The starting design is a 125-residue nanobody against a polymerase beta nucleotidyltransferase domain-containing protein from Fusobacteriaceae. Every structure and outcome here is computed and has no experimental confirmation.

Target: MKEIKDIILEELSEIEKEIVYIFGSYAKGEATRSSDVDIAVYSLKDYDSFDFFLKAQNISKRIKREVDLVQLKQSSTVFQKEVIENGKVIFERSAIEREKFELLVFKKYSRLNEERKKIIENYGVEL

Starting nanobody: QVQLQESGGGLVQAGGSLRLSCAASGHISEDGIMGWFRQAPGKEREFVGAILLSTGRVSYADSVKDRFTISRDNAKNTVYLEMNNLKPEDTAVYYCAAAEELRPYSGGFLRFAYWGQGTQVTVSS

Modelled complex:
């Protein structure tokens, strides 16, 4: 019998990918048998979103759960940080390259927060 | 909110043809995805195919490839399922579905969130 992780990676075999994360409730150990499975793929290539949507449907059919499949490179820094902090790595091509990517995301997030803080301080009452 | 209503189901002889319609009420993004599913008695719901509304690009399940055609009329907020060379195995309740946009900044649609009530298709031998 194949584990959910093995099915996911089999369905993603044609995707050039650096990292695959499972995130959300499944990654936190809060999942039930009917819980959604949230999957983030970090690739250096951009893929068509309809193709990704169709892949999610194929994975969903095989694992009998609803599946979100997202392209992490195209996602916001805030979302990338959430996936990295709260997700579980199920595939990495290179541990060194993953660590570099994750550090870059945290650096960008820190810079984003410094810029937000500066804007709030300059305007005082604005969101 | 989107509401979906299927029509066009009925009884047809094997080898025959049938055209299903799915009218959407409410506003669907022109980048939206709509699809067709079916469920035969005692079986799990099966993906039939989907269409990207912006371009008309389609994808089909292998079981219906070359026999079924999905098309759209964006002016009427309607998608169609043209079924040809029908077989008794195609007997099912056919459902129209529309995808909810993905949670922010992901560049894709997460899953089919809106469903019609279904229309019965029965193919007699």
């Amino acid at each position: 019998m194949k584990e959910i992780k093995d099915i996911i990676l089999e369905e993603l075999s044609e995707i050039e990918k650096e990292i695959v994360y499972i995130f959300g409730s499944y990654a936190k150990g809060e999942a039930t048998r009917s819980s959604d499975v949230d999957i983030a793929v970090y690739s250096l290539k951009d893929y068509d979103s309809f193709d990704f949507f169709l892949k999610a449907q194929n994975i969903s059919k095989r694992i009998k759960r609803e599946v979100d499949l997202v392209q992490l490179k195209q996602s916001s820094t805030v979302f990338q940080k959430e996936v990295i902090e709260n997700g579980k790595v199920i595939f990495e091509r290179s541990a060194i390259e993953r660590e570099k990517f994750e550090l870059l995301v945290f650096k960008k997030y820190s810079r984003l927060n410094e810029e937000r803080k500066k804007i709030i301080e300059n305007y005082g009452v604005e969101l | 909110q989107v509401q979906l209503q299927e029509s066009g189901g009925g009884l047809v002889q094997a080898g025959g043809s049938l055209r299903l319609s799915c009218a959407a009420s409410g506003h669907i993004s022109e980048d939206g995805i709509m699809g067709w599913f079916r469920q035969a008695p005692g079986k799990e719901r099966e993906f039939v195919g989907a269409i990207l509304l912006s371009t008309g690009r389609v994808s089909y399940a292998d079981s219906v490839k070359d026999r079924f055609t999905i098309s759209r009329d964006n002016a009427k907020n309607t998608v169609y399922l043209e079924m040809n060379n029908l077989k008794p195995e195609d007997t099912a309740v056919y459902y129209c579905a529309a995808a909810e946009e993905l949670r922010p900044y992901s560049g894709g649609f997460l899953r089919f969130a809106y469903w019609g009530q279904g229309t019965q298709v029965t193919v007699s031998s």

Numbering runs sequentially along each chain, not by an antibody scheme. The nanobody sits on a target helix that presents F50, F53 and L54. Binder I33 in CDR1, A50, L52 and S59 in CDR2, and A99 and F112 in CDR3 pack against this hydrophobic face. Around it, binder R57 forms salt bridges with target D48 and D51, binder R111 with D36 and D68, and framework E44 with K64. Each round mutates the parent, the best design so far.

## Round 1

When S106R and F109S are introduced in CDR3, the predicted complex is about as tight as before. Binder S106 only grazes target Q74 and S75, whereas the arginine pairs with D68 and packs on F79. F109 has no stable contact, and the serine hydrogen-bonds to D68. The new contacts bring no net gain, so the parent stays.

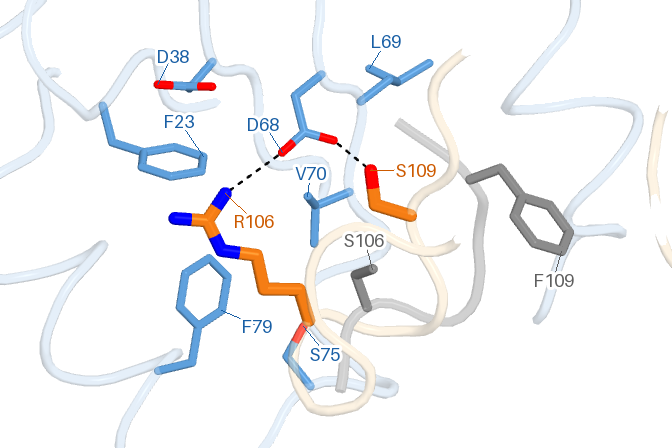
S106R and F109S near target D68 and F79, with old side chains gray, new ones orange and target residues blue. Here and below, any dashes link polar atoms that lie close in one sampled model; some don't hold up in repeat predictions, and the text doesn't count them.

## Round 2

With R57T and S59A in CDR2, binding is likely far worse than the parent's, and no reliable pose emerges. Threonine cannot reproduce the salt bridges from binder R57 to target D48 and D51, a plausible cause. However, S59, which lies against target L54, changes too.

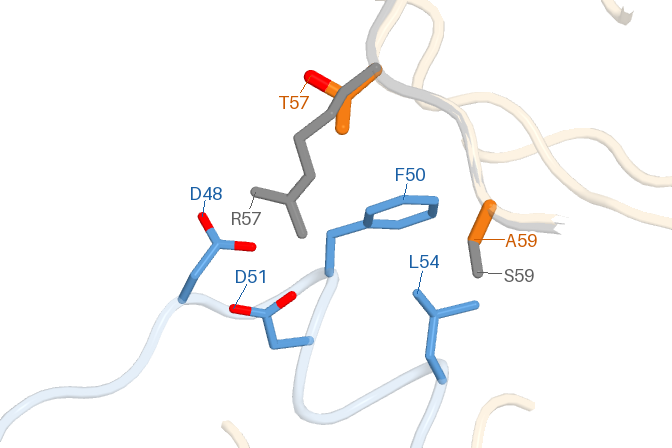
R57T and S59A laid onto the parent's pose, with target D48, F50, D51 and L54.

## Round 3

For the L52V, L102M and Y105V variant, predicted affinity falls. The shorter V52 still packs on target F50, position 102 stays out of contact, and V105 only brushes the target, as the tyrosine did. Binder I33 loses target F53, while F47 gains it and S59 gains F50. This rearrangement does not single out a cause.

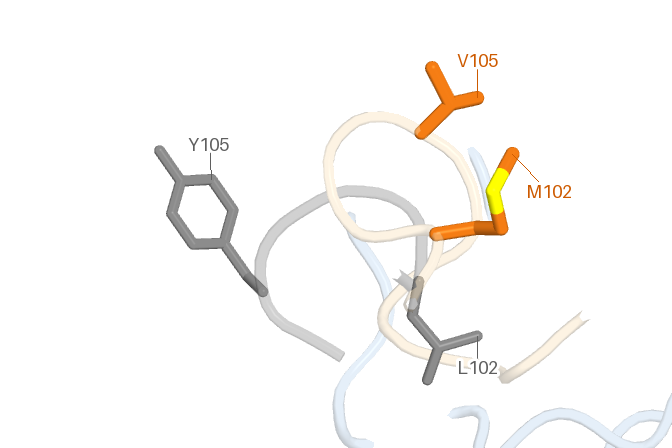
Y105V and L102M, with the parent laid onto the new pose and no target residue close enough to draw.

## Round 4

Modelled binding for L52V, S106L and G107N seems far weaker than the parent's, and the pose is uncertain. Position 52 again loses bulk against target F50, while two small CDR3 residues beside target Q74 grow larger. Crowding or reduced loop flexibility is possible, but no dependable contacts show it.

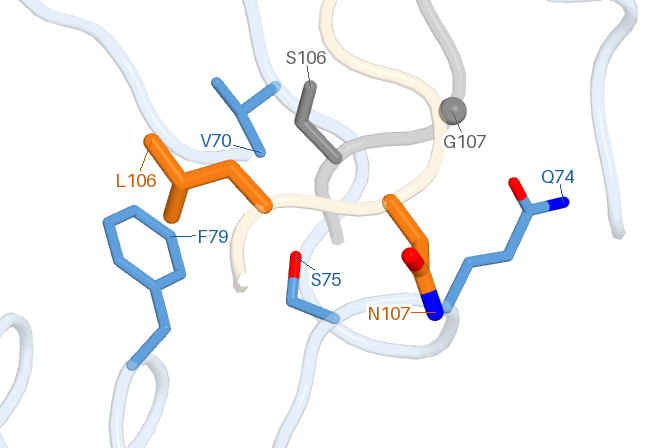
S106L and G107N with target V70, Q74, S75 and F79.

## Round 5

When A50W and S106L are introduced, the predicted complex is far weaker and cannot be placed with confidence. Binder A50 sits directly against target F50, where tryptophan may not fit. S106L also appears in round 4, so it remains a suspect.

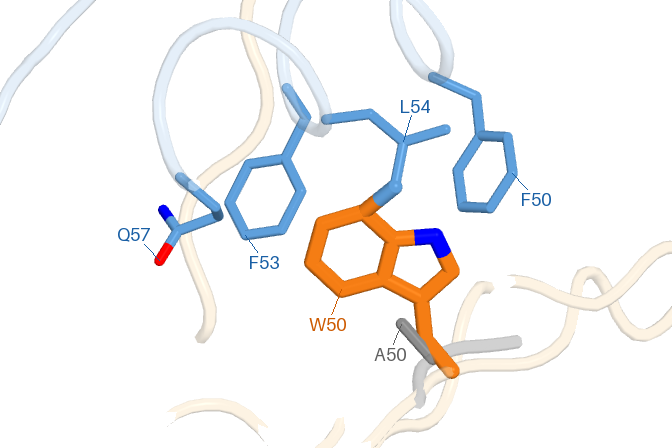
A50W with target F50, F53, L54 and Q57.

## Round 6

With S106G, G107S and L110N, binding is likely equal to the parent's. G106 loses a faint contact, S107 brushes target V70, Q71 and S75, and N110 grazes F53 and D68 as leucine did. Binder F109 gains packing on target S49, and R111 adds packing and a backbone hydrogen bond with D68. This stretch seems to tolerate small or polar residues, but the parent stays.

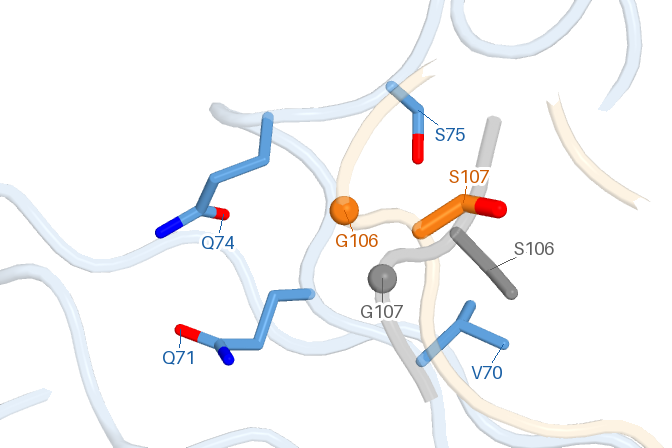
G107S and S106G with target V70, Q71, Q74 and S75.

## Round 7

For the R57H and F109L variant, predicted affinity falls sharply and no convincing pose remains. Histidine is shorter than arginine and mostly neutral, a poor partner for target D48 and D51. Binder F109 has no stable contact to lose, which points toward position 57.

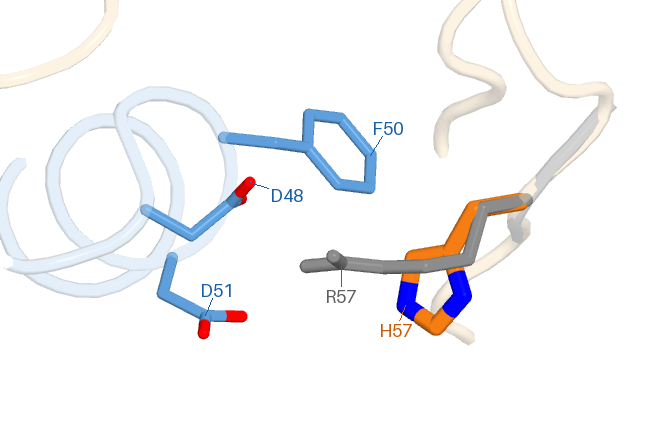
R57H laid onto the parent's pose, with target D48, F50 and D51.

## Round 8

Computed binding for R57G, S59F and L110K seems far weaker than the parent's, again without a trustworthy pose. Glycine removes the side chain that pairs with the target aspartates and covers F50. Phenylalanine adds bulk at target L54 and lysine adds charge near F53, so any of the three may contribute.

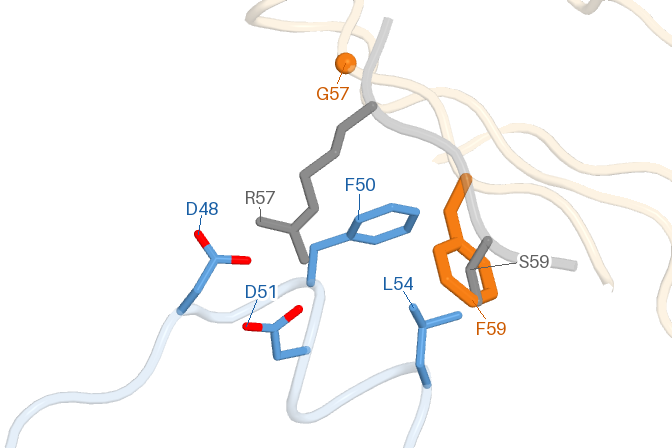
R57G and S59F with target D48, F50, D51 and L54.

## Round 9

When V58W, Y105H and F109G are introduced, the predicted complex is tighter, and this variant becomes the parent. W58 just reaches target F50. H105 turns a light touch into a backbone-to-backbone hydrogen bond with target S76, and G109 approaches the strand at D68 to V70. Binder R103 gains target F23, D38 and D68, while R111 loses its D68 salt bridge. Glycine may let CDR3 settle closer, though no mutation is tested alone.

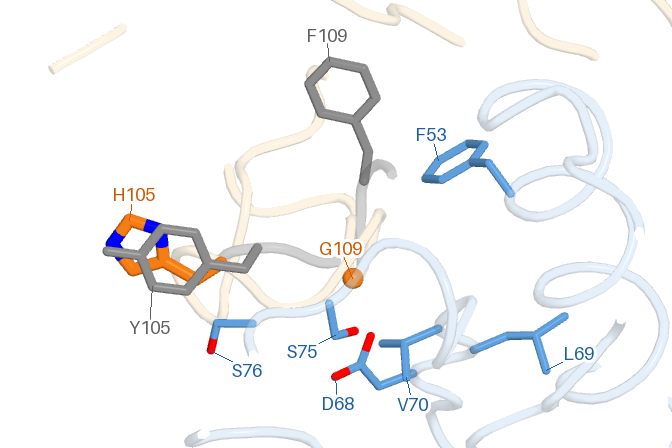
Y105H and F109G with target F53, D68, L69, V70, S75 and S76.

## Round 10

With H105Y and F112L, binding is likely better than the parent's, and both are carried forward. The restored tyrosine trades the S76 hydrogen bond for packing on target F79. L112 keeps target F53 but gives up Q57. Binder G108 gains a backbone-to-backbone hydrogen bond with target Q71 and L110 packs on S49, while R103 loses its new contacts. Histidine is evidently not needed at 105, and the loop's overall fit may matter more than one salt bridge.

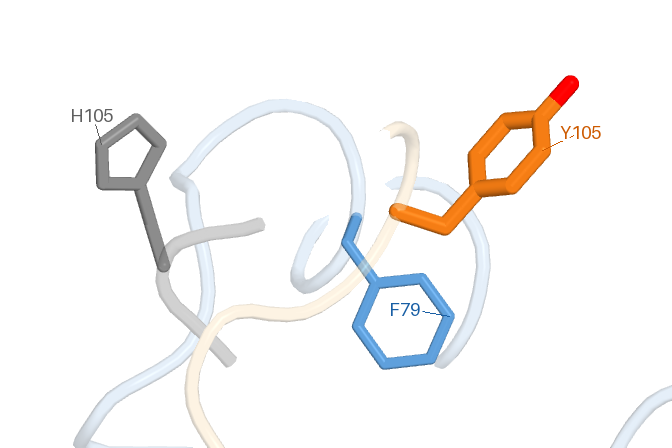
H105Y with target F79, the parent laid onto the new pose.

## Round 11

For the P104V, S106R and L110Y variant, predicted affinity rises, making it the parent. Unlike P104, which has no stable contact, V104 packs on target F79 and forms a backbone hydrogen bond with S76. R106 lies along target Q74 to S76, where serine only grazed S75. Y110 keeps S49 and adds F53, a natural partner for an aromatic ring. Binder Y105 also gains target D68 and V70, and G107 hydrogen-bonds to S49. S106R is part of a level result in round 1, so any benefit may depend on its neighbors.

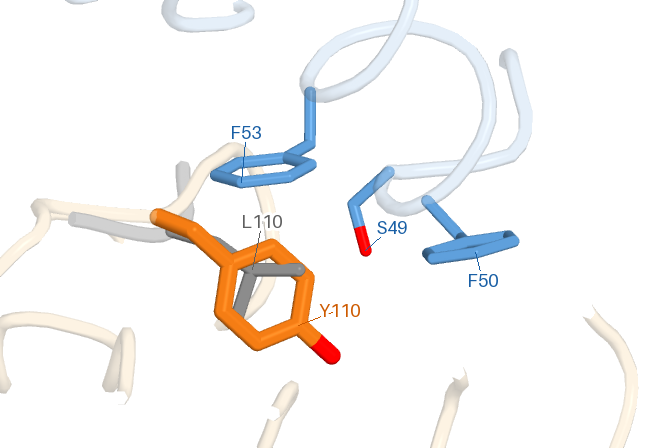
L110Y with target S49, F50 and F53.

## Round 12

Modelled binding for A99S, G108R and Y110H seems weaker than the parent's. The polar S99 loses target F53, and R108 loses the backbone bond to Q71. H110 retains both of tyrosine's packing partners and adds a hydrogen bond to S49. Despite some new packing elsewhere, binder V104 loses target F79, and Y105 loses D68 and V70. Glycine at 108 may permit the loop shape these contacts need.

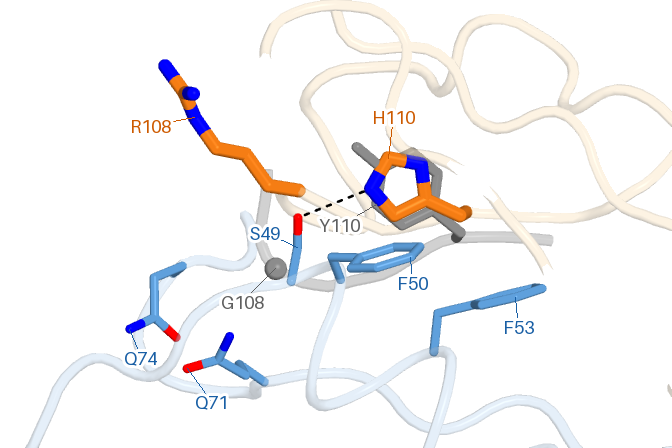
Y110H and G108R with target S49, F50, F53, Q71 and Q74.

## Round 13

When Y105G, G107T and G109W are introduced, the predicted complex is weaker. G105 gives up the tyrosine's hydrogen bond to target D68 and its packing on V70 and F79, and W109 takes over all three partners. T107 swaps the S49 hydrogen bond for packing on Q74 and S75, displacing binder R106 there, and A99 loses target F53. Filling the same site from another position apparently does not make up for the rearrangement.

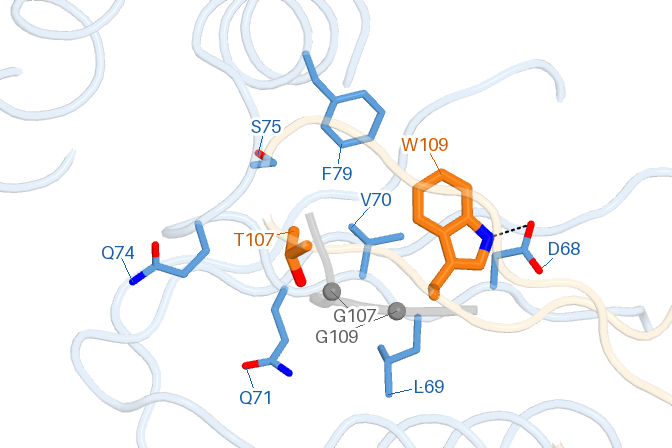
G109W and G107T with target D68, V70, Q74, S75 and F79.

## Round 14

With E101Q and V104P, binding is likely worse than the parent's. Q101 gains only a glancing contact with target S49. P104 loses valine's S76 bond and F79 packing, which pass to binder Y105 and R106 respectively. Y105 leaves target D68 and V70, and A99 leaves F53, suggesting a shifted loop.

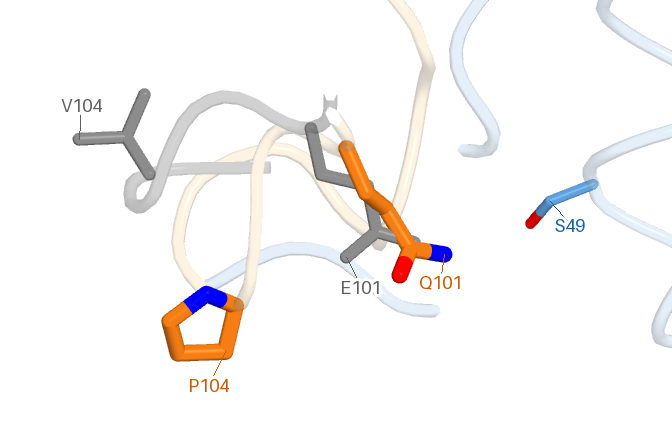
V104P and E101Q with target S49, the parent laid onto the new pose.

## Round 15

For the R57M, R106H and R111Y variant, predicted affinity falls steeply. M57 still packs on target F50 but cannot pair with D48 and D51. Y111 loses the parent's salt bridges to D38 and D68. H106 keeps S75 and S76 but not Q74, and binder V104 loses its S76 bond. Hydrophobic contact seems a poor substitute for charge at these acidic sites.

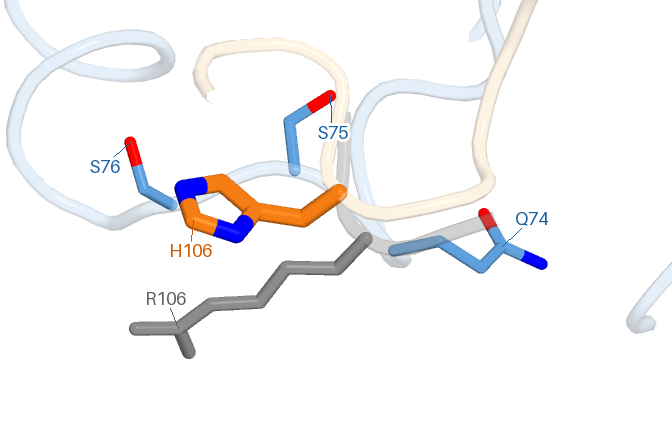
R106H with target Q74, S75 and S76.

## Round 16

Computed binding for T55E, W58V and V104P seems level with the parent's, so the parent stays. E55 brings a like charge near target D48, V58 loses a faint touch on F50, and binder R106 loses Q74. This time P104 keeps both the S76 bond and the F79 packing. Neither W58 nor V104 looks essential, and proline alone may not explain round 14.

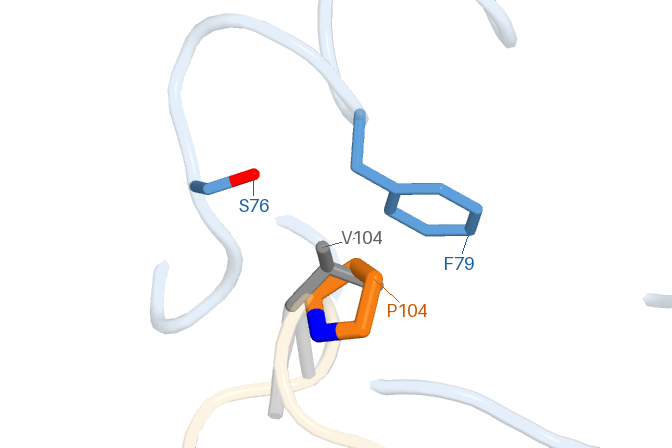
V104P with target S76 and F79.

## What this target wants

The best design comes from round 11 and is predicted to bind far better than the start, with a confidently modelled interface. It carries V58W, P104V, S106R, F109G, L110Y and F112L.

Final nanobody: QVQLQESGGGLVQAGGSLRLSCAASGHISEDGIMGWFRQAPGKEREFVGAILLSTGRWSYADSVKDRFTISRDNAKNTVYLEMNNLKPEDTAVYYCAAAEELRVYRGGGYRLAYWGQGTQVTVSS

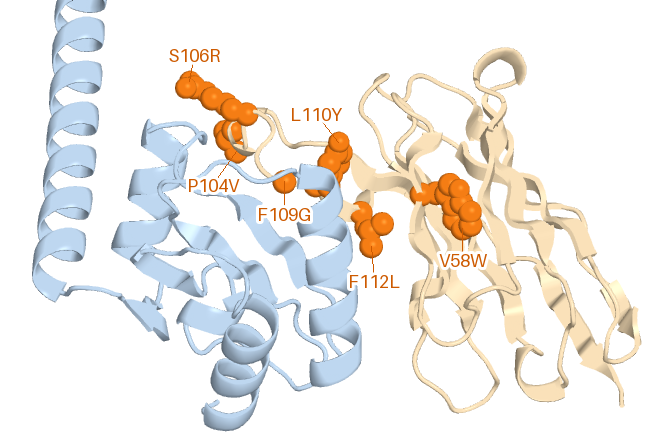
The final complex, with the target pale blue, the binder pale orange and side chains that differ from the start as orange spheres.

The predictions favor hydrophobic cover for target F50, F53 and L54, here from binder I33, F47, L52, Y110 and L112, with small A50 and A99 fitting close. They favor arginine at 57 for target D48 and D51: every variant replacing it fares far worse, although none changes it alone. Binder R111 plays a similar role at D38 and D68, on thinner evidence.

In CDR3, they favor a tyrosine at 105 that reaches target D68, V70 and F79, valine or proline at 104, and arginine along the target loop at 106. Glycines at 107 to 109 seem to let the backbone meet target S49 and Q71. With the caution that mutations are always tested in groups, the predictions argue against removing the arginine charges, adding bulk at 50 or within the glycine run, shortening L52 or Y105, and placing leucine at 106.